Side-chain swaps in an antibody against a putative pterin-4-alpha-carbinolamine dehydratase

The target is a putative pterin-4-alpha-carbinolamine dehydratase from the Terrabacteria group.

Target sequence: MSDLAREHCREYPPGTPTLGEDEAAELHRQVPGWDREGVRALRREFSFDDFNAAFGLVARVALLCEAESHHPEIELAWGRAAFRTWTHTARGLSRNDFILAAKIDLLAPA

Starting antibody Fv, numbered sequentially along each chain: VH: EVQLQQSGAELVRAGSSVKMSCKASGYDITESYTNWVKQRPGQGLEWIGYIAPLEGIIKYNEKFKGKTTLTVDKSSSTAYMQLRSLTSEDSAVYFCARAVYDDDDDLGEYWGQGTTLTVSS VL: DIQMTQTTSSLSASLGDRVTISCRASQDIDGYLNWYQQKPDGTVKLLIYYTDELASGVPSRFSGSGSGTDYSLTISNLEQEDIATYFCQQLYSSPYTFGGGTKLEIK

Predicted structure:
């Protein structure tokens, strides 16, 4: 379990700087199951046996995102749920994205 | 070029409601943050809240929560602010403002011309 | 709530002067501070964001500095169009409060 999963997202105003490459790489070590698109976004796909299992994860993530006020792009398909997170006001990654990724990992089945 | 055109001056009775508009041109209003700011003579500027439709977020200054409703209509590219239960304390100029990054990653913020609200007893 | 204080309510200066306007926060705001210009006709424009970043289309004679609780806006080579009231705003914590403003007049 990463320390990021214990943190909470904060509000970042327009003009917030994007995380630097070194900072993003360090945070990425705590969520190694996620794909990092440089300093632009994080993405992870989860596979399931059926639609209902995939929907179940999406539903739990949706509740999490409302509680954190930070929302990923979500893809839901039969046997698949994918999440892509980034911060609009930072035009790329902020710490929020790594926090959200860590929390989603806790909601996913082992 | 981004322009925000706000609705005209309002004279309304205490206890009623008013709905002001902020029409965006040059950008899709649903793709950015729209802030609202109150300015009373001699009181300076007071942040009311913002609406960010793509992120699904509406944030209010607690002082205005319950007084104010922020909405956006994508088809008309217009943001709205409704104030309810008006009192003389609500008489002010109200601004909308939109933040956007240019192609050089410089932040711009564009303000409407303001809507003057006068609340009569 | 974070209080933003601009102790100087008005300044007079001559064309070509360099002026500095100060803003103090009641707590550390980690550089989340913007500067705004309000012209006499009421129009408002962002000048500086995140302490020292020049906003889109703003002339380089405007600059910002500061950290922690103490922030400044500097206008070099003052021009007639710089007659305005200048406000700081913190964006660290809601509610995003403004300073009381500093009115700049040219002699």
């Amino acid at each position: 379990m990463s320390d990021l999963a214990r943190e909470h997202c904060r509000e970042y105003p327009p003009g917030t700087p994007t995380l630097g490459e070194d900072e993003a790489a360090e945070l990425h070590r705590q969520v190694p199951g996620w794909d990092r698109e440089g300093v632009r976004a994080l993405r992870r796909e989860f596979s399931f046996d059926d639609f209902n299992a995939a929907f179940g994860l999406v539903a739990r993530v949706a509740l999490l995102c409302e509680a954190e006020s930070h929302h990923p792009e979500i893809e839901l398909a039969w046997g698949r749920a994918a999440f892509r997170t980034w911060t609009h006001t930072a035009r790329g990654l902020s710490r929020n994205d790594f926090i959200l990724a860590a929390k989603i990992d806790l909601l996913a089945p082992a | 070029e981004v322009q925000l055109q706000q609705s005209g001056a309002e004279l309304v009775r205490a206890g009623s409601s008013v709905k002001m508009s902020c029409k965006a041109s040059g950008y899709d209003i649903t793709e950015s943050y729209t802030n609202w700011v109150k300015q009373r003579p001699g009181q300076g500027l007071e942040w009311i809240g913002y609406i960010a439709p793509l992120e699904g977020i509406i944030k209010y200054n607690e002082k205005f929560k319950g007084k104010t409703t922020l909405t956006v209509d994508k088809s008309s590219s217009t943001a709205y602010m409704q104030l309810r239960s008006l009192t003389s304390e609500d008489s002010a100029v109200y601004f909308c403002a939109r933040a956007v990054y240019d192609d050089d990653d410089d932040l711009g913020e564009y303000w409407g011309q303001g809507t003057t609200l006068t609340v009569s007893s | 709530d974070i209080q933003m204080t601009q102790t100087t309510s008005s300044l007079s200066a001559s064309l070509g002067d360099r002026v500095t306007i100060s803003c103090r926060a009641s707590q550390d705001i980690d550089g989340y501070l913007n500067w705004y210009q309000q012209k006499p006709d009421g129009t408002v424009k962002l000048l500086i964001y995140y302490t020292d970043e020049l906003a889109s289309g703003v002339p380089s004679r405007f600059s910002g500095s500061g950290s922690g609780t103490d922030y400044s806006l500097t206008i070099s080579n003052l021009e007639q169009e710089d007659i305005a009231t200048y406000f700081c705003q913190q964006l660290y914590s809601s509610p995003y409060t403004f300073g009381g403003g500093t009115k700049l007049e040219i002699k």

All structures and binding changes here are computed predictions, not measurements.

1. Is the mutant with heavy-chain Y33L and L107Y a stronger binder than the starting design, our first reference? Prediction: No, far weaker. In the reference, heavy-chain Tyr33 rests against target Thr89, and heavy-chain Leu107 against target Pro14. The mutant cannot be placed reliably on the target, so contacts cannot tell us which swap is responsible.

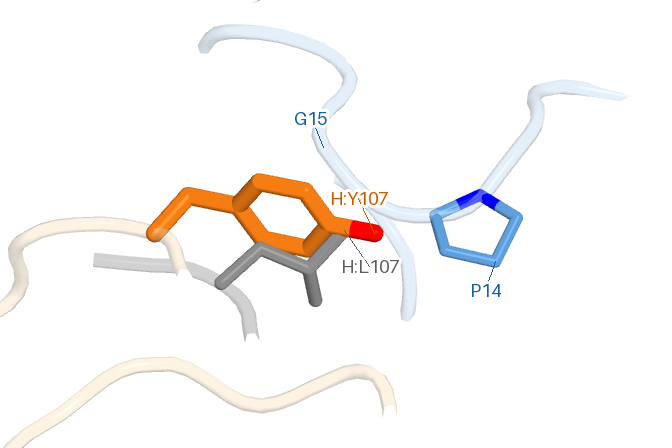
Heavy-chain L107Y beside target Pro14 and Gly15, with the old side chain gray, the new one orange and target residues blue. In every panel, a dashed line is a polar contact in that particular model; the text follows the consensus of the predictions, so the two can differ.

2. Does heavy-chain Y101T make the association less stable? Prediction: Yes, much less stable. Tyr101 hydrogen-bonds to the backbone of target Gly15 and Thr89 and lies against Gly15 and Arg91. Threonine is probably too short to span these residues, though its own pose is uncertain.

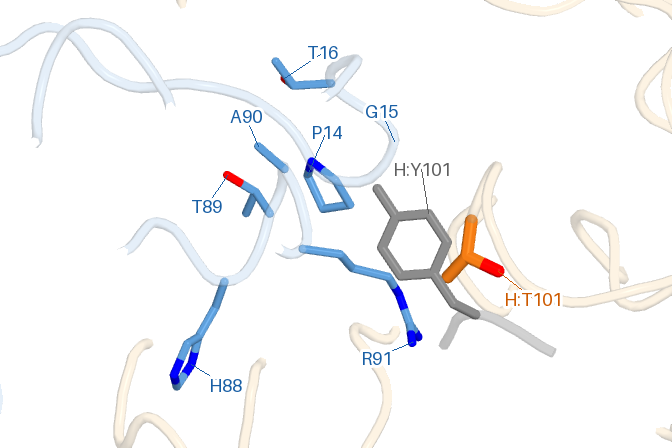
Heavy-chain Y101T near target Gly15, Thr89 and Arg91.

3. Would heavy-chain Y101N with light-chain L33V compromise the antibody's hold? Prediction: Yes, probably severely. No dependable pose emerges. Light-chain Leu33 has no lasting target contact to lose, so suspicion falls on removing the ring of heavy-chain Tyr101 again.

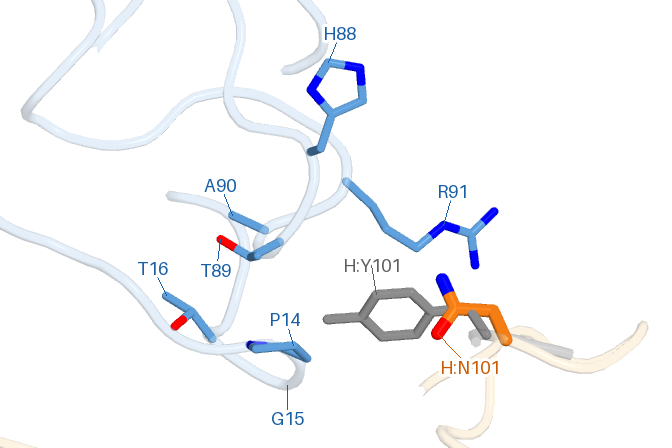
Heavy-chain Y101N, laid onto the earlier design's pose, near target Gly15, Thr89 and Arg91.

4. Do heavy-chain I57K and L107F do anything to binding at all? Prediction: Yes, they strengthen it. Heavy-chain position 57 only grazes target Ser69 with either residue. Heavy-chain Phe107 keeps leucine's contact with target Pro14 and adds Gly15, which heavy-chain Tyr101 stops leaning on. An aromatic face plausibly suits this proline-glycine stretch, although neither swap is tested alone here. This mutant becomes the reference.

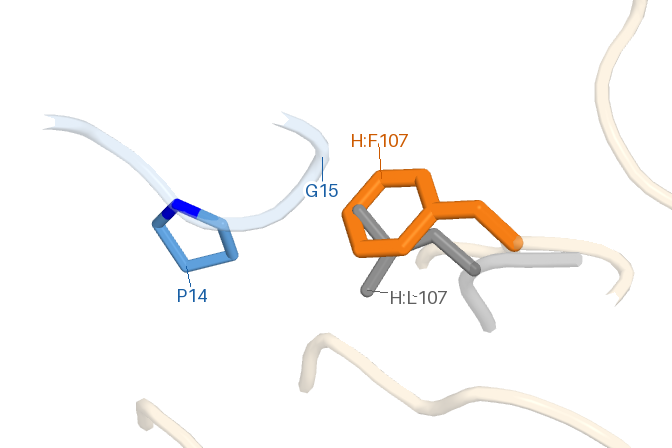
Heavy-chain L107F beside target Pro14 and Gly15.

5. Is the light-chain Y32W mutant a stronger binder than the reference? Prediction: No, weaker. Tyr32 sits against target Tyr12, Pro13 and Thr16. Tryptophan keeps these and also reaches Pro17, so the contacts do not explain the loss. Touching more need not mean fitting better.

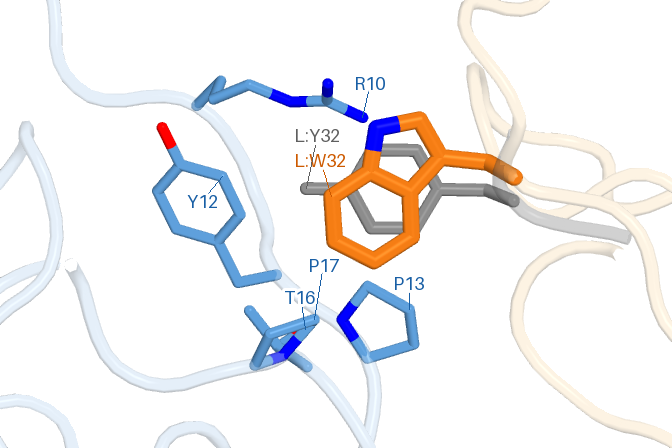
Light-chain Y32W with target Tyr12, Pro13, Thr16 and Pro17.

6. Does light-chain E53R destabilize the complex? Prediction: No, it becomes more stable. Glu53 has no steady partner on the target, whereas arginine reaches target Pro17. Its long side chain may supply useful packing against the proline ring, and the charge reversal may also matter. The swap joins the reference.

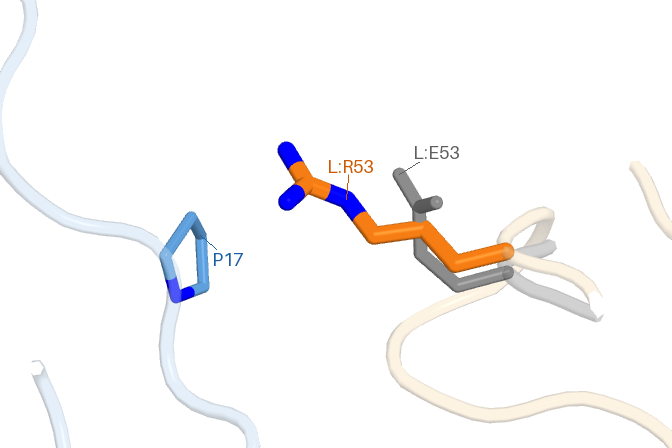
Light-chain E53R beside target Pro17.

7. Would heavy-chain A99P with light-chain G31K loosen the hold? Prediction: Unlikely; it probably tightens. Heavy-chain Pro99 meets target Pro14 as alanine does, light-chain position 31 forms no lasting contact either way, and heavy-chain Tyr101 loses its hydrogen bond to the target Gly15 backbone. The contacts leave the gain unexplained, though proline might stiffen the binding loop. Both swaps are carried forward.

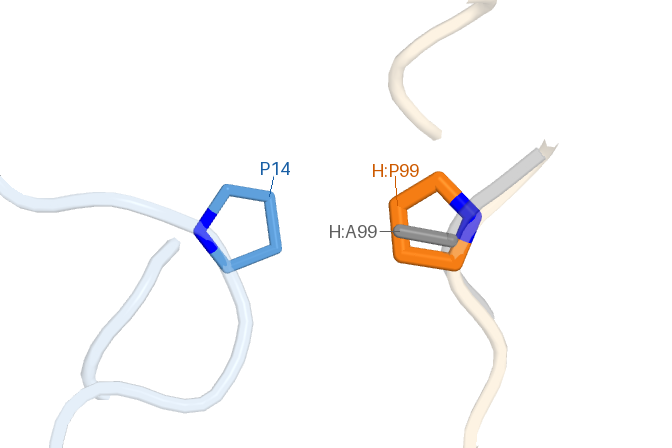
Heavy-chain A99P beside target Pro14.

8. Do heavy-chain F107L and light-chain Y50F affect binding at all? Prediction: Yes, they weaken it greatly. Light-chain Phe50 still meets target Pro17, but heavy-chain Leu107 gives up target Pro14 and Gly15, and the antibody shifts. Heavy-chain Tyr50 leaves target Glu11 for Pro14, while light-chain Tyr96 picks up target Pro13. Target Arg91 loses its salt bridge to heavy-chain Asp105 and ends up near the like-charged heavy-chain Arg98. Losing the ring at 107 seems the likelier trigger.

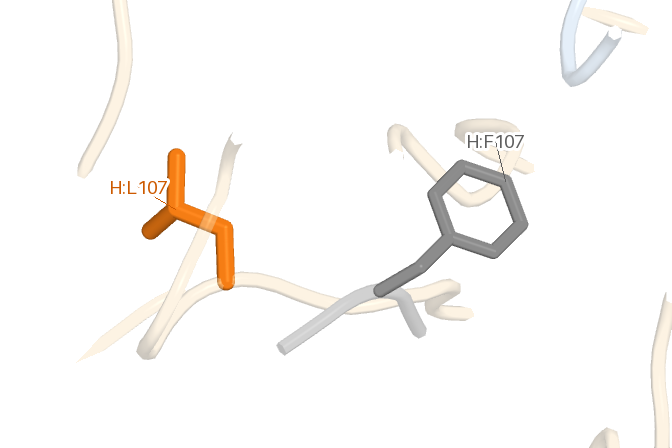
Heavy-chain F107L, with the old binder laid onto the new pose and no target residue close enough to draw.

9. Does the mutant with heavy-chain Y33D and light-chain Y50T bind more strongly than the reference? Prediction: No, far more weakly. Heavy-chain Tyr33 covers target Pro14 and Thr89, while aspartate merely brushes Pro14. Light-chain Thr50 retains the contact with target Pro17. A short, charged side chain probably suits the Pro14 patch poorly, but either swap could contribute.

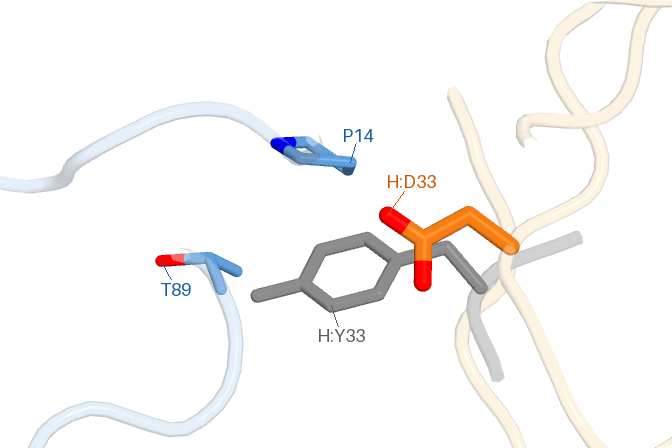
Heavy-chain Y33D with target Pro14 and Thr89.

10. Do heavy-chain Y50D and light-chain Y92F make the association less stable? Prediction: No, stability is about the same, and the reference stands. Heavy-chain Asp50 loses tyrosine's packing and hydrogen bond with target Glu11, and light-chain Tyr96 loses its bond there too, suggesting these add little. Light-chain Phe92 preserves the packing and backbone hydrogen bond with target Arg10, neither of which needs the hydroxyl.

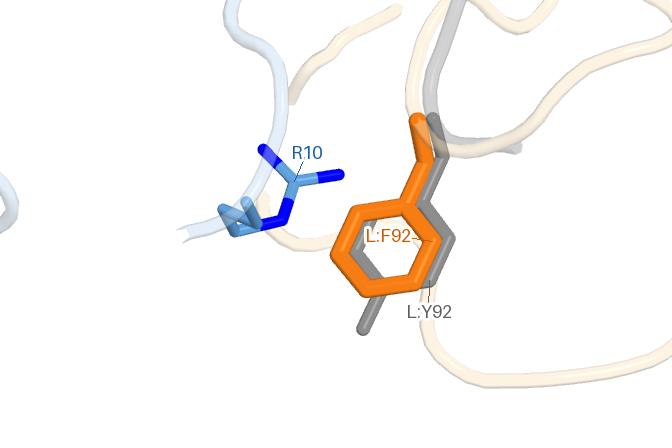
Light-chain Y92F beside target Arg10.

11. Would heavy-chain E55D and Y101F compromise the hold? Prediction: Yes, likely so. The shorter heavy-chain Asp55 loses glutamate's contact with target His88, while heavy-chain Phe101 stays against target Arg91. Lost reach at 55 is a plausible cause, though the missing hydroxyl at 101 cannot be excluded.

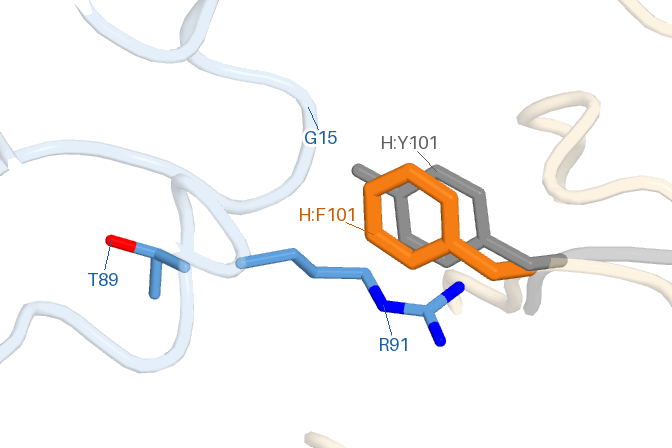
Heavy-chain Y101F with target Gly15, Thr89 and Arg91.

12. Does light-chain Y49F do anything to binding? Prediction: Not really, it is neutral. This framework position lies against target Gly15 with either ring, so the hydroxyl appears dispensable. The reference keeps tyrosine.

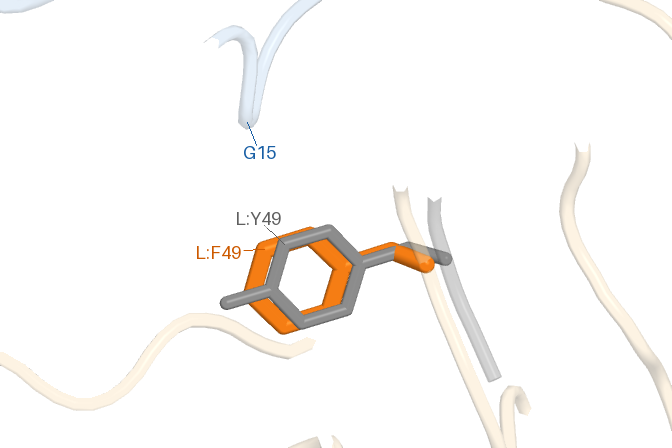
Light-chain Y49F beside target Gly15.

13. Is the light-chain R53H mutant a stronger binder than the reference? Prediction: No, equivalent. Histidine only skims target Pro17, where arginine makes fuller contact. The earlier gain here may therefore owe more to removing glutamate than to arginine's packing. Arginine stays.

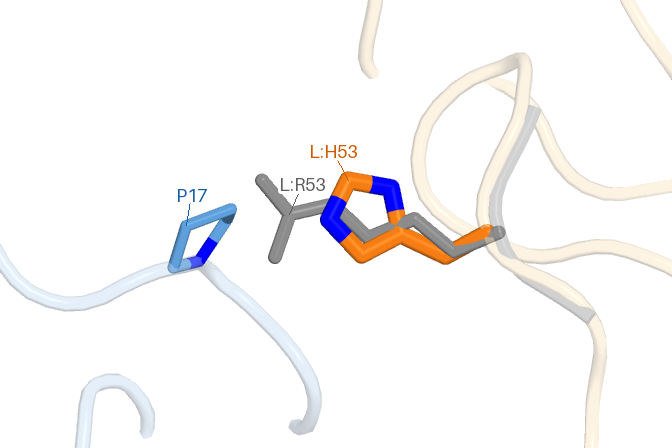
Light-chain R53H beside target Pro17.

14. Does heavy-chain Y33F make the complex less stable? Prediction: No, it is about as stable. Phenylalanine covers target Pro14 and Thr89 just as tyrosine does. Set beside the leucine and aspartate mutants, this suggests that the ring is what counts. The swap is not kept.

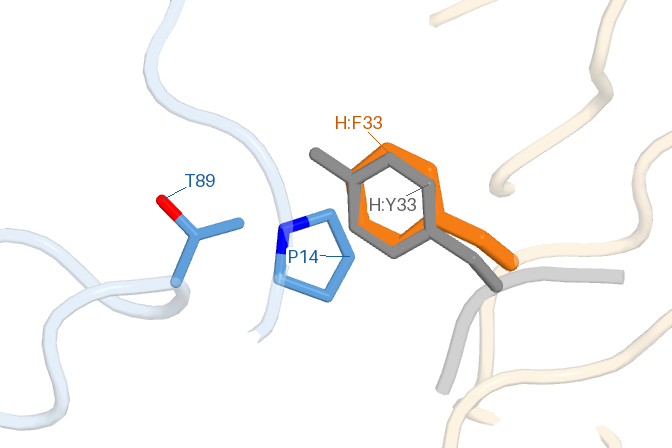
Heavy-chain Y33F with target Pro14 and Thr89.

15. Would light-chain Y96N weaken the hold? Prediction: Unlikely; it probably stays the same. Asparagine drops tyrosine's hydrogen bond to target Glu11 and finds no replacement, again suggesting that this bond contributes little. The reference is unchanged.

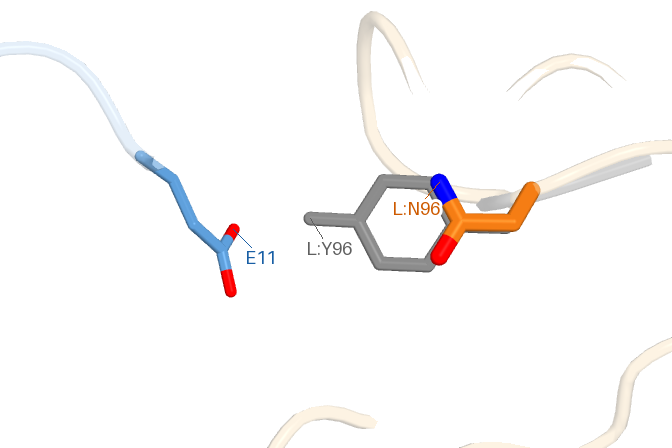
Light-chain Y96N beside target Glu11.

16. Do heavy-chain F107G and light-chain Y32F change binding at all? Prediction: Yes, they weaken it sharply. Light-chain Phe32 keeps target Tyr12 and Pro13 and adds Thr16, but heavy-chain Gly107 has no side chain to cover target Pro14 and Gly15. The antibody repositions: heavy-chain Tyr50 again trades target Glu11 for Pro14, and heavy-chain Asp105 loses its salt bridge to target Arg91. Heavy-chain Glu31 gains a backbone hydrogen bond with that arginine and heavy-chain Leu54 meets target His88, apparently without compensating. The resemblance to mutant 8 points to the missing ring at 107.

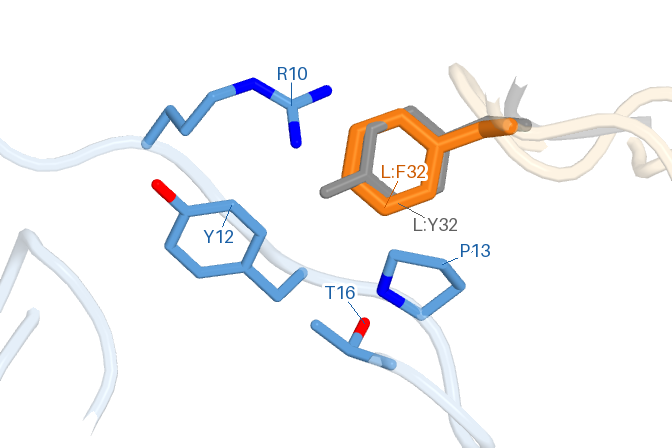
Light-chain Y32F with target Arg10, Tyr12, Pro13 and Thr16.

The best design overall is mutant 7, carrying heavy-chain I57K, A99P and L107F with light-chain G31K and E53R. Its interface is modelled with confidence, and it is predicted to bind far better than the starting design.

Final sequence: VH: EVQLQQSGAELVRAGSSVKMSCKASGYDITESYTNWVKQRPGQGLEWIGYIAPLEGKIKYNEKFKGKTTLTVDKSSSTAYMQLRSLTSEDSAVYFCARPVYDDDDDFGEYWGQGTTLTVSS VL: DIQMTQTTSSLSASLGDRVTISCRASQDIDKYLNWYQQKPDGTVKLLIYYTDRLASGVPSRFSGSGSGTDYSLTISNLEQEDIATYFCQQLYSSPYTFGGGTKLEIK

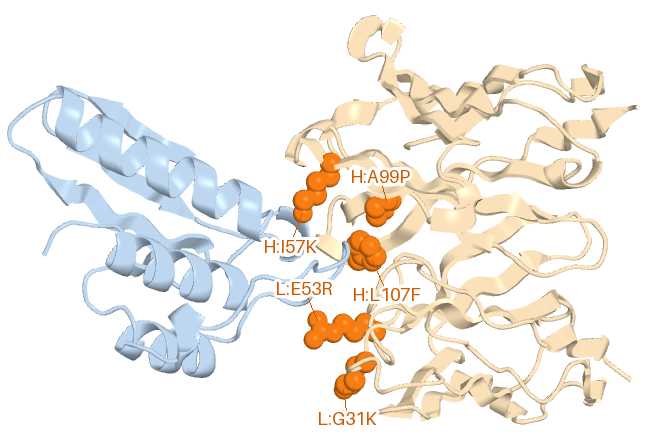
The final complex, with the target pale blue, the binder pale orange and side chains that differ from the start as orange spheres.

So what does this target want from a binder? The predictions favor rings laid against its proline-rich loop from Tyr12 to Pro17. Around target Pro14, that means phenylalanine at heavy-chain 107 and tyrosine or phenylalanine at heavy-chain 33. They prefer tyrosine to tryptophan at light-chain 32, accept tyrosine or phenylalanine at light-chain 49, and favor arginine or histidine over glutamate at light-chain 53. Heavy-chain Pro99 and light-chain Lys31 are supported only as a pair.

At target His88 and Arg91, the predictions favor keeping heavy-chain Glu55, Tyr101 and the salt-bridging Asp105, although the last is never itself swapped. Tyrosine hydrogen bonds to target Glu11 look expendable. The main thing to avoid is a small or non-aromatic replacement at heavy-chain 33, 101 or 107: every such mutant is predicted to bind far worse, though most also carry a second swap.